# Mutating a nanobody against a Capnocytophaga VOC family protein

The target, a VOC family protein from Capnocytophaga: MAININPFLQFNGNCRAAFEFYKNAFGGDFTMISTAEENALPIAENEKNLLVYIELPIGDIKLMGADMFPSMGDKLQLGNQNYVVINTTTQEEANKLFAVLSEGGTIETPIGEQYFGYYGSFTDKFGIGWMFLC

The starting nanobody, numbered sequentially along the chain: QVQLQESGGGLVQAGGSLRLSCAASGRTDSILRMGWFRQAPGKEREFVAAVIRIIGKTYNADSVKGRFTISRDNAKNTVSLQMNSLKPEDTAVYYCAANTGMTEYVPGEWYWGQGTQVTVSS

Every structure here is computed, and every outcome comes from comparing predicted interfaces rather than from measurement.

## Round 1: L32->E/Y59->W

If the binder takes on L32->E/Y59->W, its engagement with the target will likely be severely impaired. In the baseline, for now the starting design, L32 of CDR1 rests against the target's M32 and Y53, while Y59 of CDR2 lies among the target's L41, F69 and M72. The variant cannot be placed reliably on the target. A charge on a hydrophobic surface or an oversized ring could each be responsible.

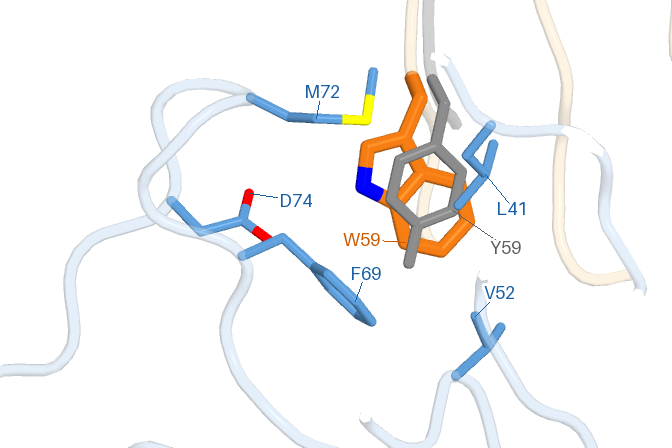
Y59->W near target L41, F69 and M72, with the old side chain in gray, the new one in orange and target residues in blue. Here and below, any dashes link polar atoms that lie close in one sampled model; the text counts only contacts that most of the models share.

## Round 2: R33->S/Y59->D

If R33->S/Y59->D goes ahead, the baseline is predicted to remain much the better binder. R33 of CDR1 normally leans on the target's N39, and serine has far less reach. Aspartate at 59 trades an aromatic ring for a charge among nonpolar neighbors, which is usually costly. With no dependable model of this complex, both explanations remain inferences.

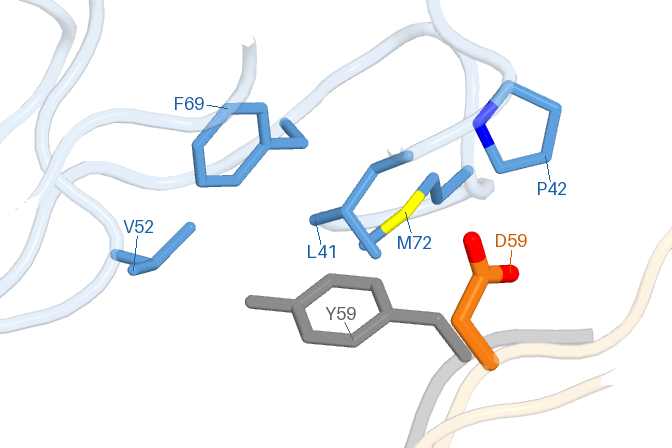
Y59->D beside target L41, F69 and M72.

## Round 3: E104->R

The E104->R variant is predicted to bind the target far worse than the baseline. E104, in CDR3, forms a salt bridge with K23 on a target helix, although it also sits near the target's negatively charged D29. Reversing the charge leaves the binding mode uncertain, which suggests that the pairing with K23 matters more than relief from D29.

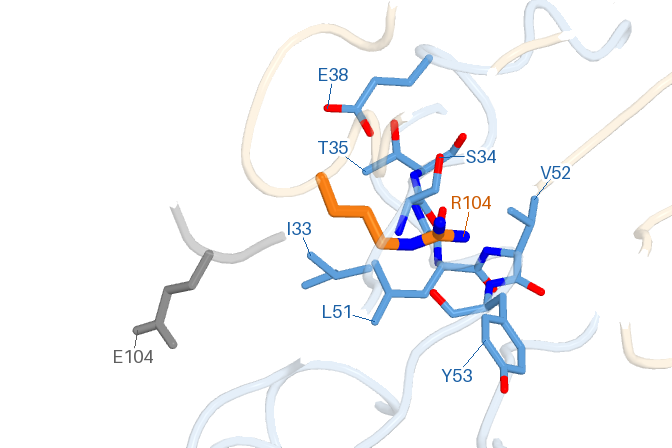
E104->R laid onto the baseline pose, with target I33, S34 and E38 among the residues drawn.

## Round 4: Y59->K/N99->R

With Y59->K/N99->R, engagement will likely be greatly weakened. Lysine brings a charge to the hydrophobic patch that Y59 covers. N99, in CDR3, only grazes the target's E38 and N39, and arginine might need more room than is available there. No convincing pose emerges to tell these possibilities apart.

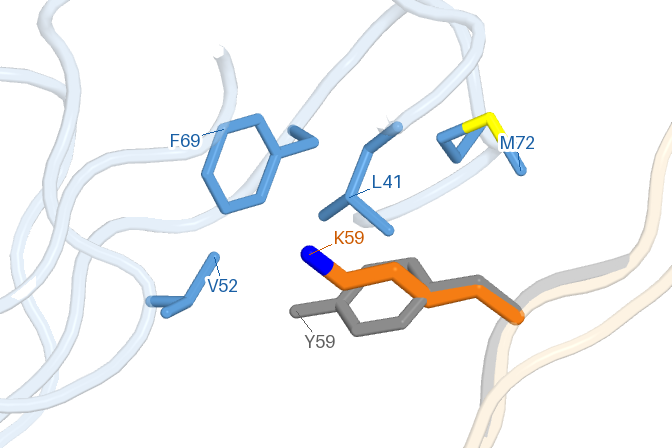
Y59->K laid onto the baseline pose near target L41, F69 and M72.

## Round 5: Y105->N

If Y105->N goes ahead, the baseline is expected to be roughly matched as a binder. Y105 of CDR3 lies against D29 in a target loop. Asparagine keeps no consistent contact, while the binder's M102 gains one with the target's E38. The ring seems dispensable, or its loss is offset, but a tie leaves the baseline unchanged.

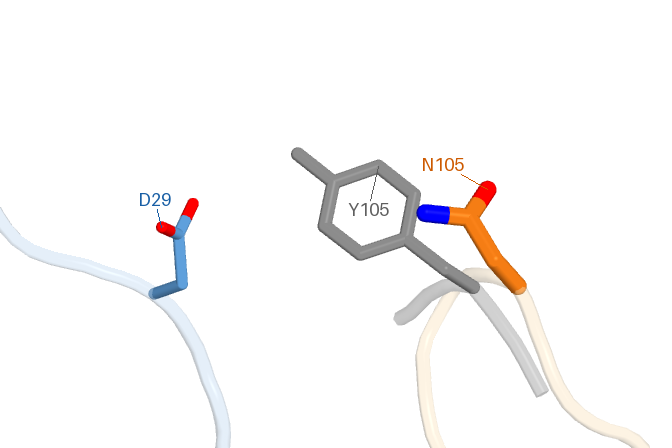
Y105->N next to target D29.

## Round 6: W110->L

The W110->L variant is a worse predicted binder than the baseline. W110, toward the end of CDR3, presses against the target's N39, and with leucine the placement of the nanobody becomes doubtful. Leucine is still hydrophobic, so the size or flat face of tryptophan is probably what counts.

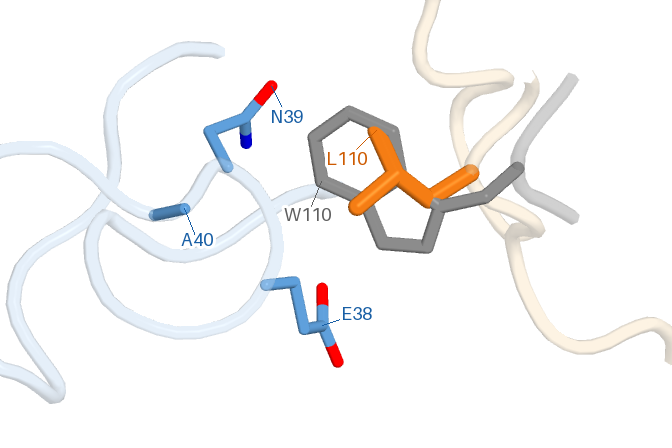
W110->L near target E38, N39 and A40.

## Round 7: N99->Q

If the binder takes on N99->Q, its hold on the target will likely be badly impaired. Glutamine keeps the amide and adds just one methylene, yet no trustworthy pose is found. The faint contacts of N99 with the target's E38 and N39 do not explain so large an effect. Perhaps it helps shape CDR3.

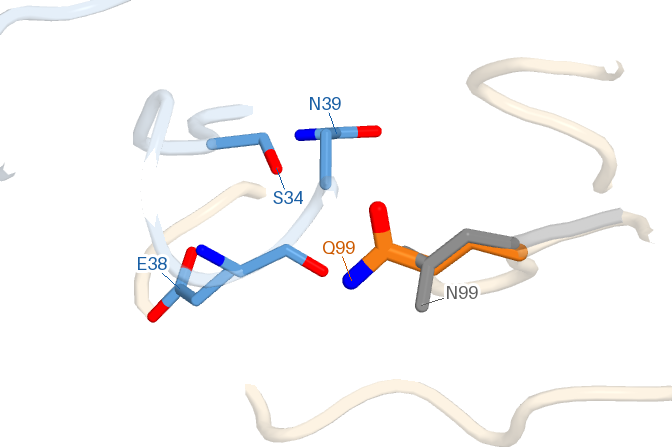
N99->Q laid onto the baseline pose near target S34, E38 and N39.

## Round 8: R33->E/T103->I

With R33->E/T103->I, the baseline is predicted to be about equalled. Glutamate at 33 still touches the target's N39, and isoleucine at 103 in CDR3 still touches T31 on a target strand. The salt bridge from binder E104 to target K23 disappears, so it is not indispensable in every context. A positive charge at 33 also seems unnecessary, though the mutations could offset each other. Neither is kept.

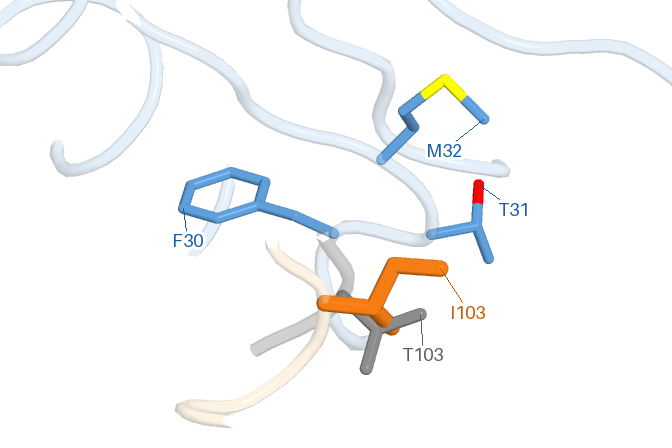
T103->I alongside target F30, T31 and M32.

## Round 9: Y59->H/T103->Q

The Y59->H/T103->Q variant is expected to bind much more poorly than the baseline. Histidine offers a smaller, more polar ring to the target's L41, F69 and M72. Glutamine lacks the branching near the backbone that threonine and isoleucine share, which may matter beside the target's T31. The complex is too uncertain to assign blame.

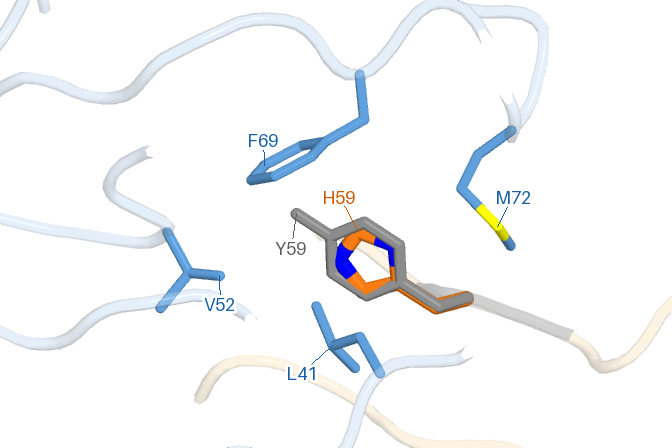
Y59->H laid onto the baseline pose near target L41, F69 and M72.

## Round 10: I54->S/K57->R

If the binder takes on I54->S/K57->R, engagement will likely fall sharply. Both positions are in CDR2, where I54 contacts the target's Y53 and K57 makes a salt bridge with the target's D74. Serine gives up nonpolar surface, while arginine keeps the charge but changes its shape and reach. Either might account for the lack of a well-defined pose.

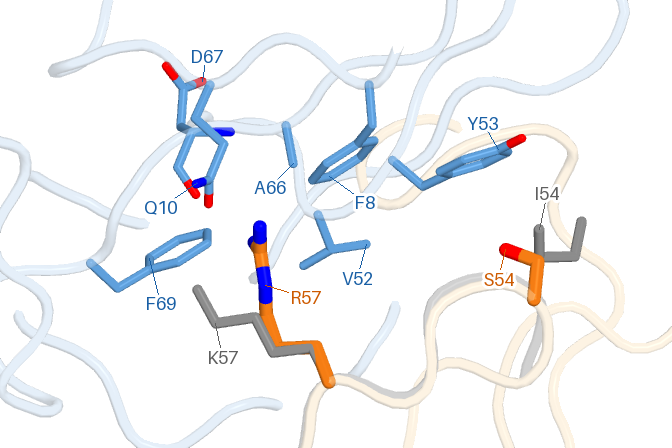
I54->S/K57->R laid onto the baseline pose near target F8, Y53, D67 and F69.

## Round 11: Y59->M/N99->S

If Y59->M/N99->S goes ahead, the baseline should stay far ahead in predicted binding. Methionine is nonpolar enough for the target's L41, F69 and M72, but it is flexible and has no ring. Serine shortens position 99, which has already proved sensitive on its own. The variant has no reliable pose, and we cannot conclude that methionine is at fault.

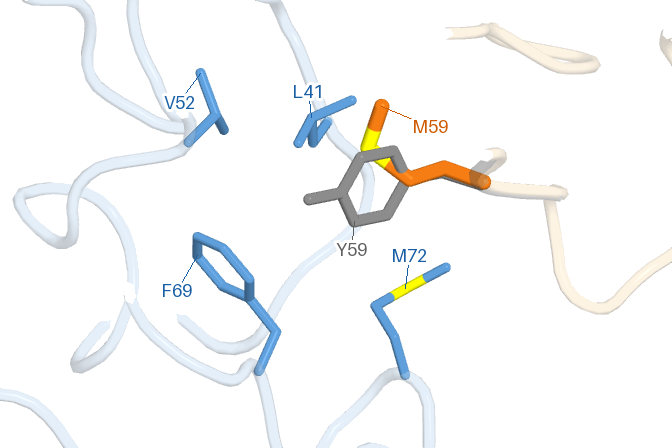
Y59->M laid onto the baseline pose near target L41, F69 and M72.

## Round 12: R33->Q

The R33->Q variant is predicted to bind the target better than the baseline. Glutamine retains arginine's contact with the target's N39 and adds a hydrogen bond to that residue's backbone. Its amide apparently has the right reach and chemistry: serine is shorter, and glutamate cannot ordinarily donate a hydrogen bond. This variant becomes the baseline.

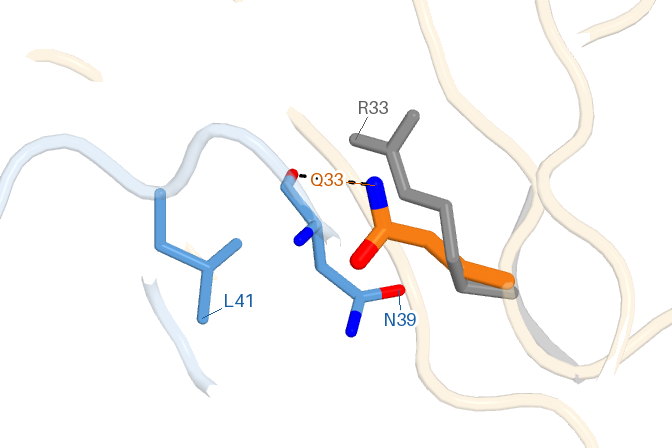
R33->Q beside target N39 and L41.

## Round 13: Y59->F/G101->S

If the binder takes on Y59->F/G101->S, its engagement will likely be enhanced. In the current baseline Y59 touches the target's L41 and M72, and phenylalanine reaches F69 as well. Dropping the hydroxyl while keeping the ring plausibly suits this nonpolar patch.

In CDR3, G101 has no stable contact, whereas serine meets the target's M32. Binder N99 gains a hydrogen bond to target N39, and binder M102 loses its packing against target I33. Both mutations are carried forward and share the credit.

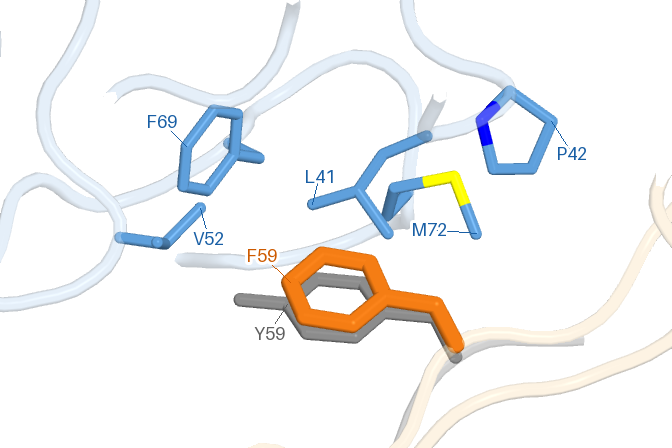
Y59->F among target L41, P42, V52, F69 and M72.

## Round 14: I54->P/M102->S

If I54->P/M102->S goes ahead, the baseline is predicted to be outperformed. Proline at 54 keeps the contact with the target's Y53 but gives up M32. Serine at 102 preserves methionine's backbone-to-backbone hydrogen bond with the target's I33, adds a bond from its own backbone to S34, and hydrogen bonds to E38, which methionine merely touched.

Nearby, binder S101 now hydrogen bonds to target S34 and the I33 backbone, and binder F59 reaches target V52. Binder N99 loses its hydrogen bonds to target N39 and the E38 backbone. A small polar residue may let CDR3 settle closer to the strand, though proline could also contribute. Both mutations enter the baseline.

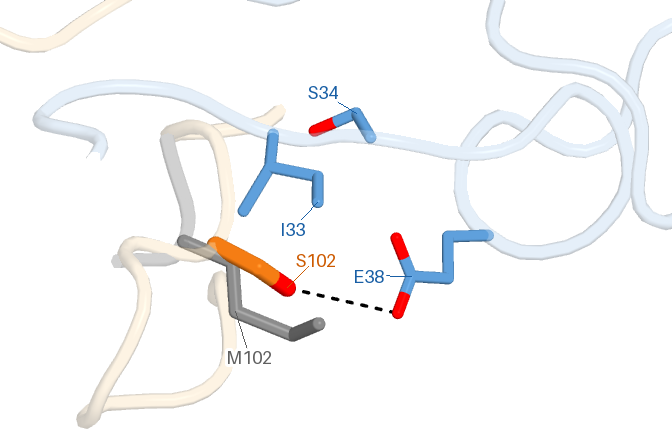
M102->S near target I33, S34 and E38.

## Round 15: K57->V/S101->W

The K57->V/S101->W variant is a far worse predicted binder than the baseline. Valine cannot form the salt bridge to the target's D74. Tryptophan replaces a small serine that fits against the target's M32 and hydrogen bonds to I33 and S34. No credible pose results, and lost charge pairing or crowding could each explain that.

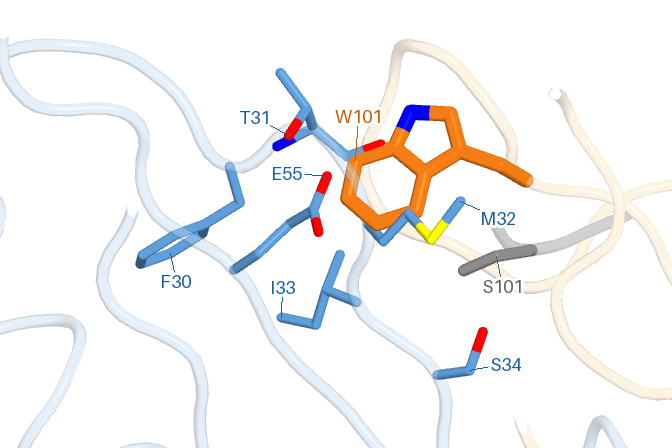
S101->W laid onto the baseline pose near target M32, I33 and S34.

## Round 16: I55->L/E104->R

With I55->L/E104->R, engagement will likely be heavily impaired. I55 of CDR2 contacts the target's F8 and Y53, while leucine keeps only F8. Arginine at 104 forms salt bridges with the target's E20 and D29, but it sits near the like charge of K23 and loses glutamate's hydrogen bonds to the F30 backbone.

Binder S101 also loses its hydrogen bonds, and F59 its contact with target V52. New contacts from the binder's F47, I52 and P54 do not compensate. Given round 3, arginine is the likelier cause: new salt bridges may count for little if the loop's fit is disturbed.

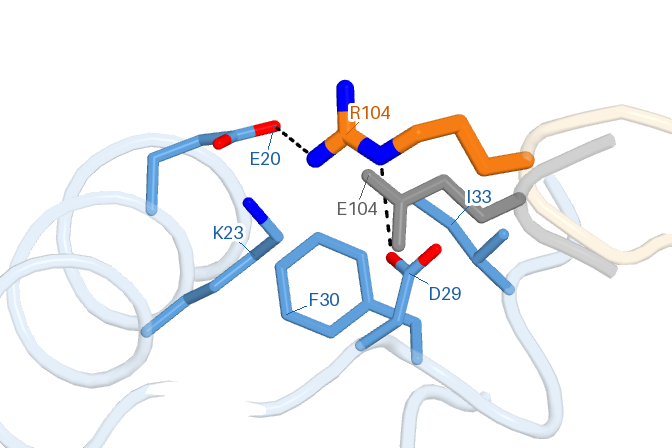
E104->R among target E20, K23, D29 and F30.

## Round 17: L32->V

If L32->V goes ahead, predicted binding stays about level with the baseline. Valine keeps leucine's contact with the target's Y53 and adds S34, and binder W110 gains a hydrogen bond to the backbone of target E38. However, binder S101 and S102 lose their bonds to target S34, and F59 slips away from target V52. Gains and losses appear to cancel, and L32 stays.

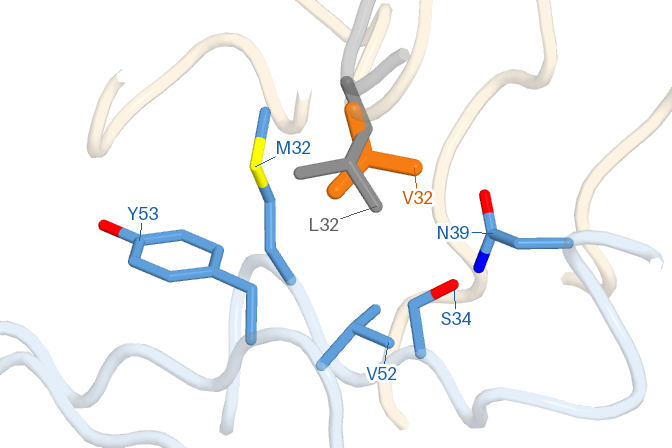
L32->V near target M32, S34 and Y53.

## Round 18: K57->Y/T103->L

The K57->Y/T103->L variant is expected to bind far less well than the baseline. Tyrosine removes the charge that pairs with the target's D74, and leucine puts a larger, differently branched side chain beside the target's T31. The modelled placement is unreliable, so the two effects cannot be separated.

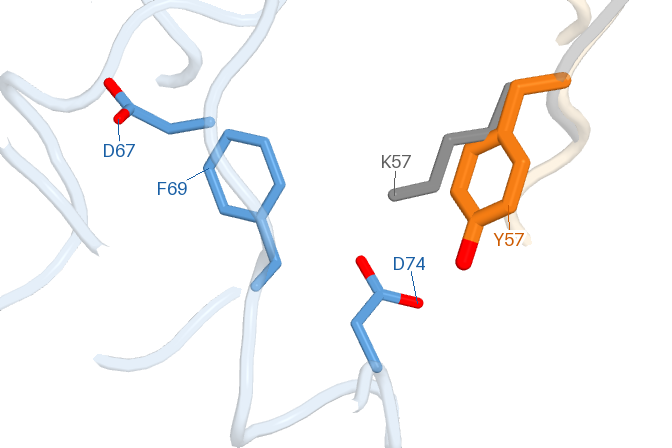
K57->Y laid onto the baseline pose near target D67, F69 and D74.

## The resulting design

The best design overall is the baseline from round 14, carrying R33->Q/I54->P/Y59->F/G101->S/M102->S. It is predicted to bind far better than the starting nanobody, and its interface is modelled with confidence.

Its sequence: QVQLQESGGGLVQAGGSLRLSCAASGRTDSILQMGWFRQAPGKEREFVAAVIRPIGKTFNADSVKGRFTISRDNAKNTVSLQMNSLKPEDTAVYYCAANTSSTEYVPGEWYWGQGTQVTVSS

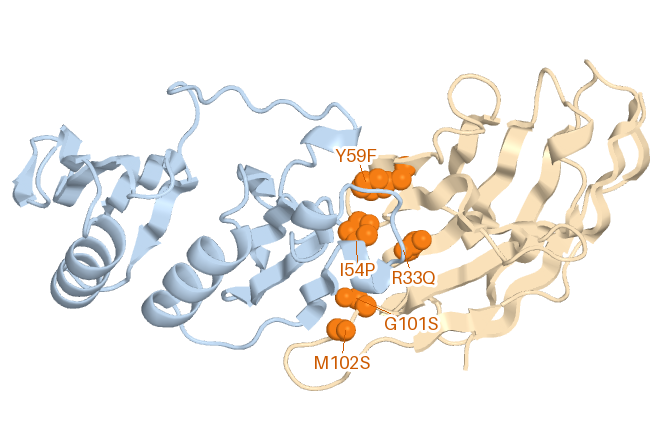
The whole final complex, with the target in pale blue, the binder in pale orange and side chains that differ from the start as orange spheres.

## What this target wants from a binder

The predictions favor nonpolar cover for the target's hydrophobic surface. Binder F59 lies among target L41, P42, V52, F69 and M72, flanked by framework F37 on target A40 and F47 on L41 and P42. Binder L32, I52, P54 and I55 cover the strand residues F8, V52 and Y53 of the target. Position 59 does best with a six-membered aromatic ring, although its replacements always came with another mutation.

On the polar side, the predictions favor small serines at binder 101 and 102, hydrogen bonding to the target's I33, S34 and E38. The target's N39 suits glutamine at binder 33 and a large aromatic at 110. The preferred charges are lysine at binder 57, facing target D74, and glutamate at 104, facing target K23 and bonding to the F30 backbone.

The clearest changes to avoid, each predicted to harm binding on its own, are E104->R, N99->Q and W110->L. Paired mutations also argue, less firmly, against charge at 32 or 59, bulk at 101 and replacing K57. Valine at 32 and asparagine at 105 appear tolerated, as does isoleucine at 103 alongside R33->E, but none brings a predicted gain.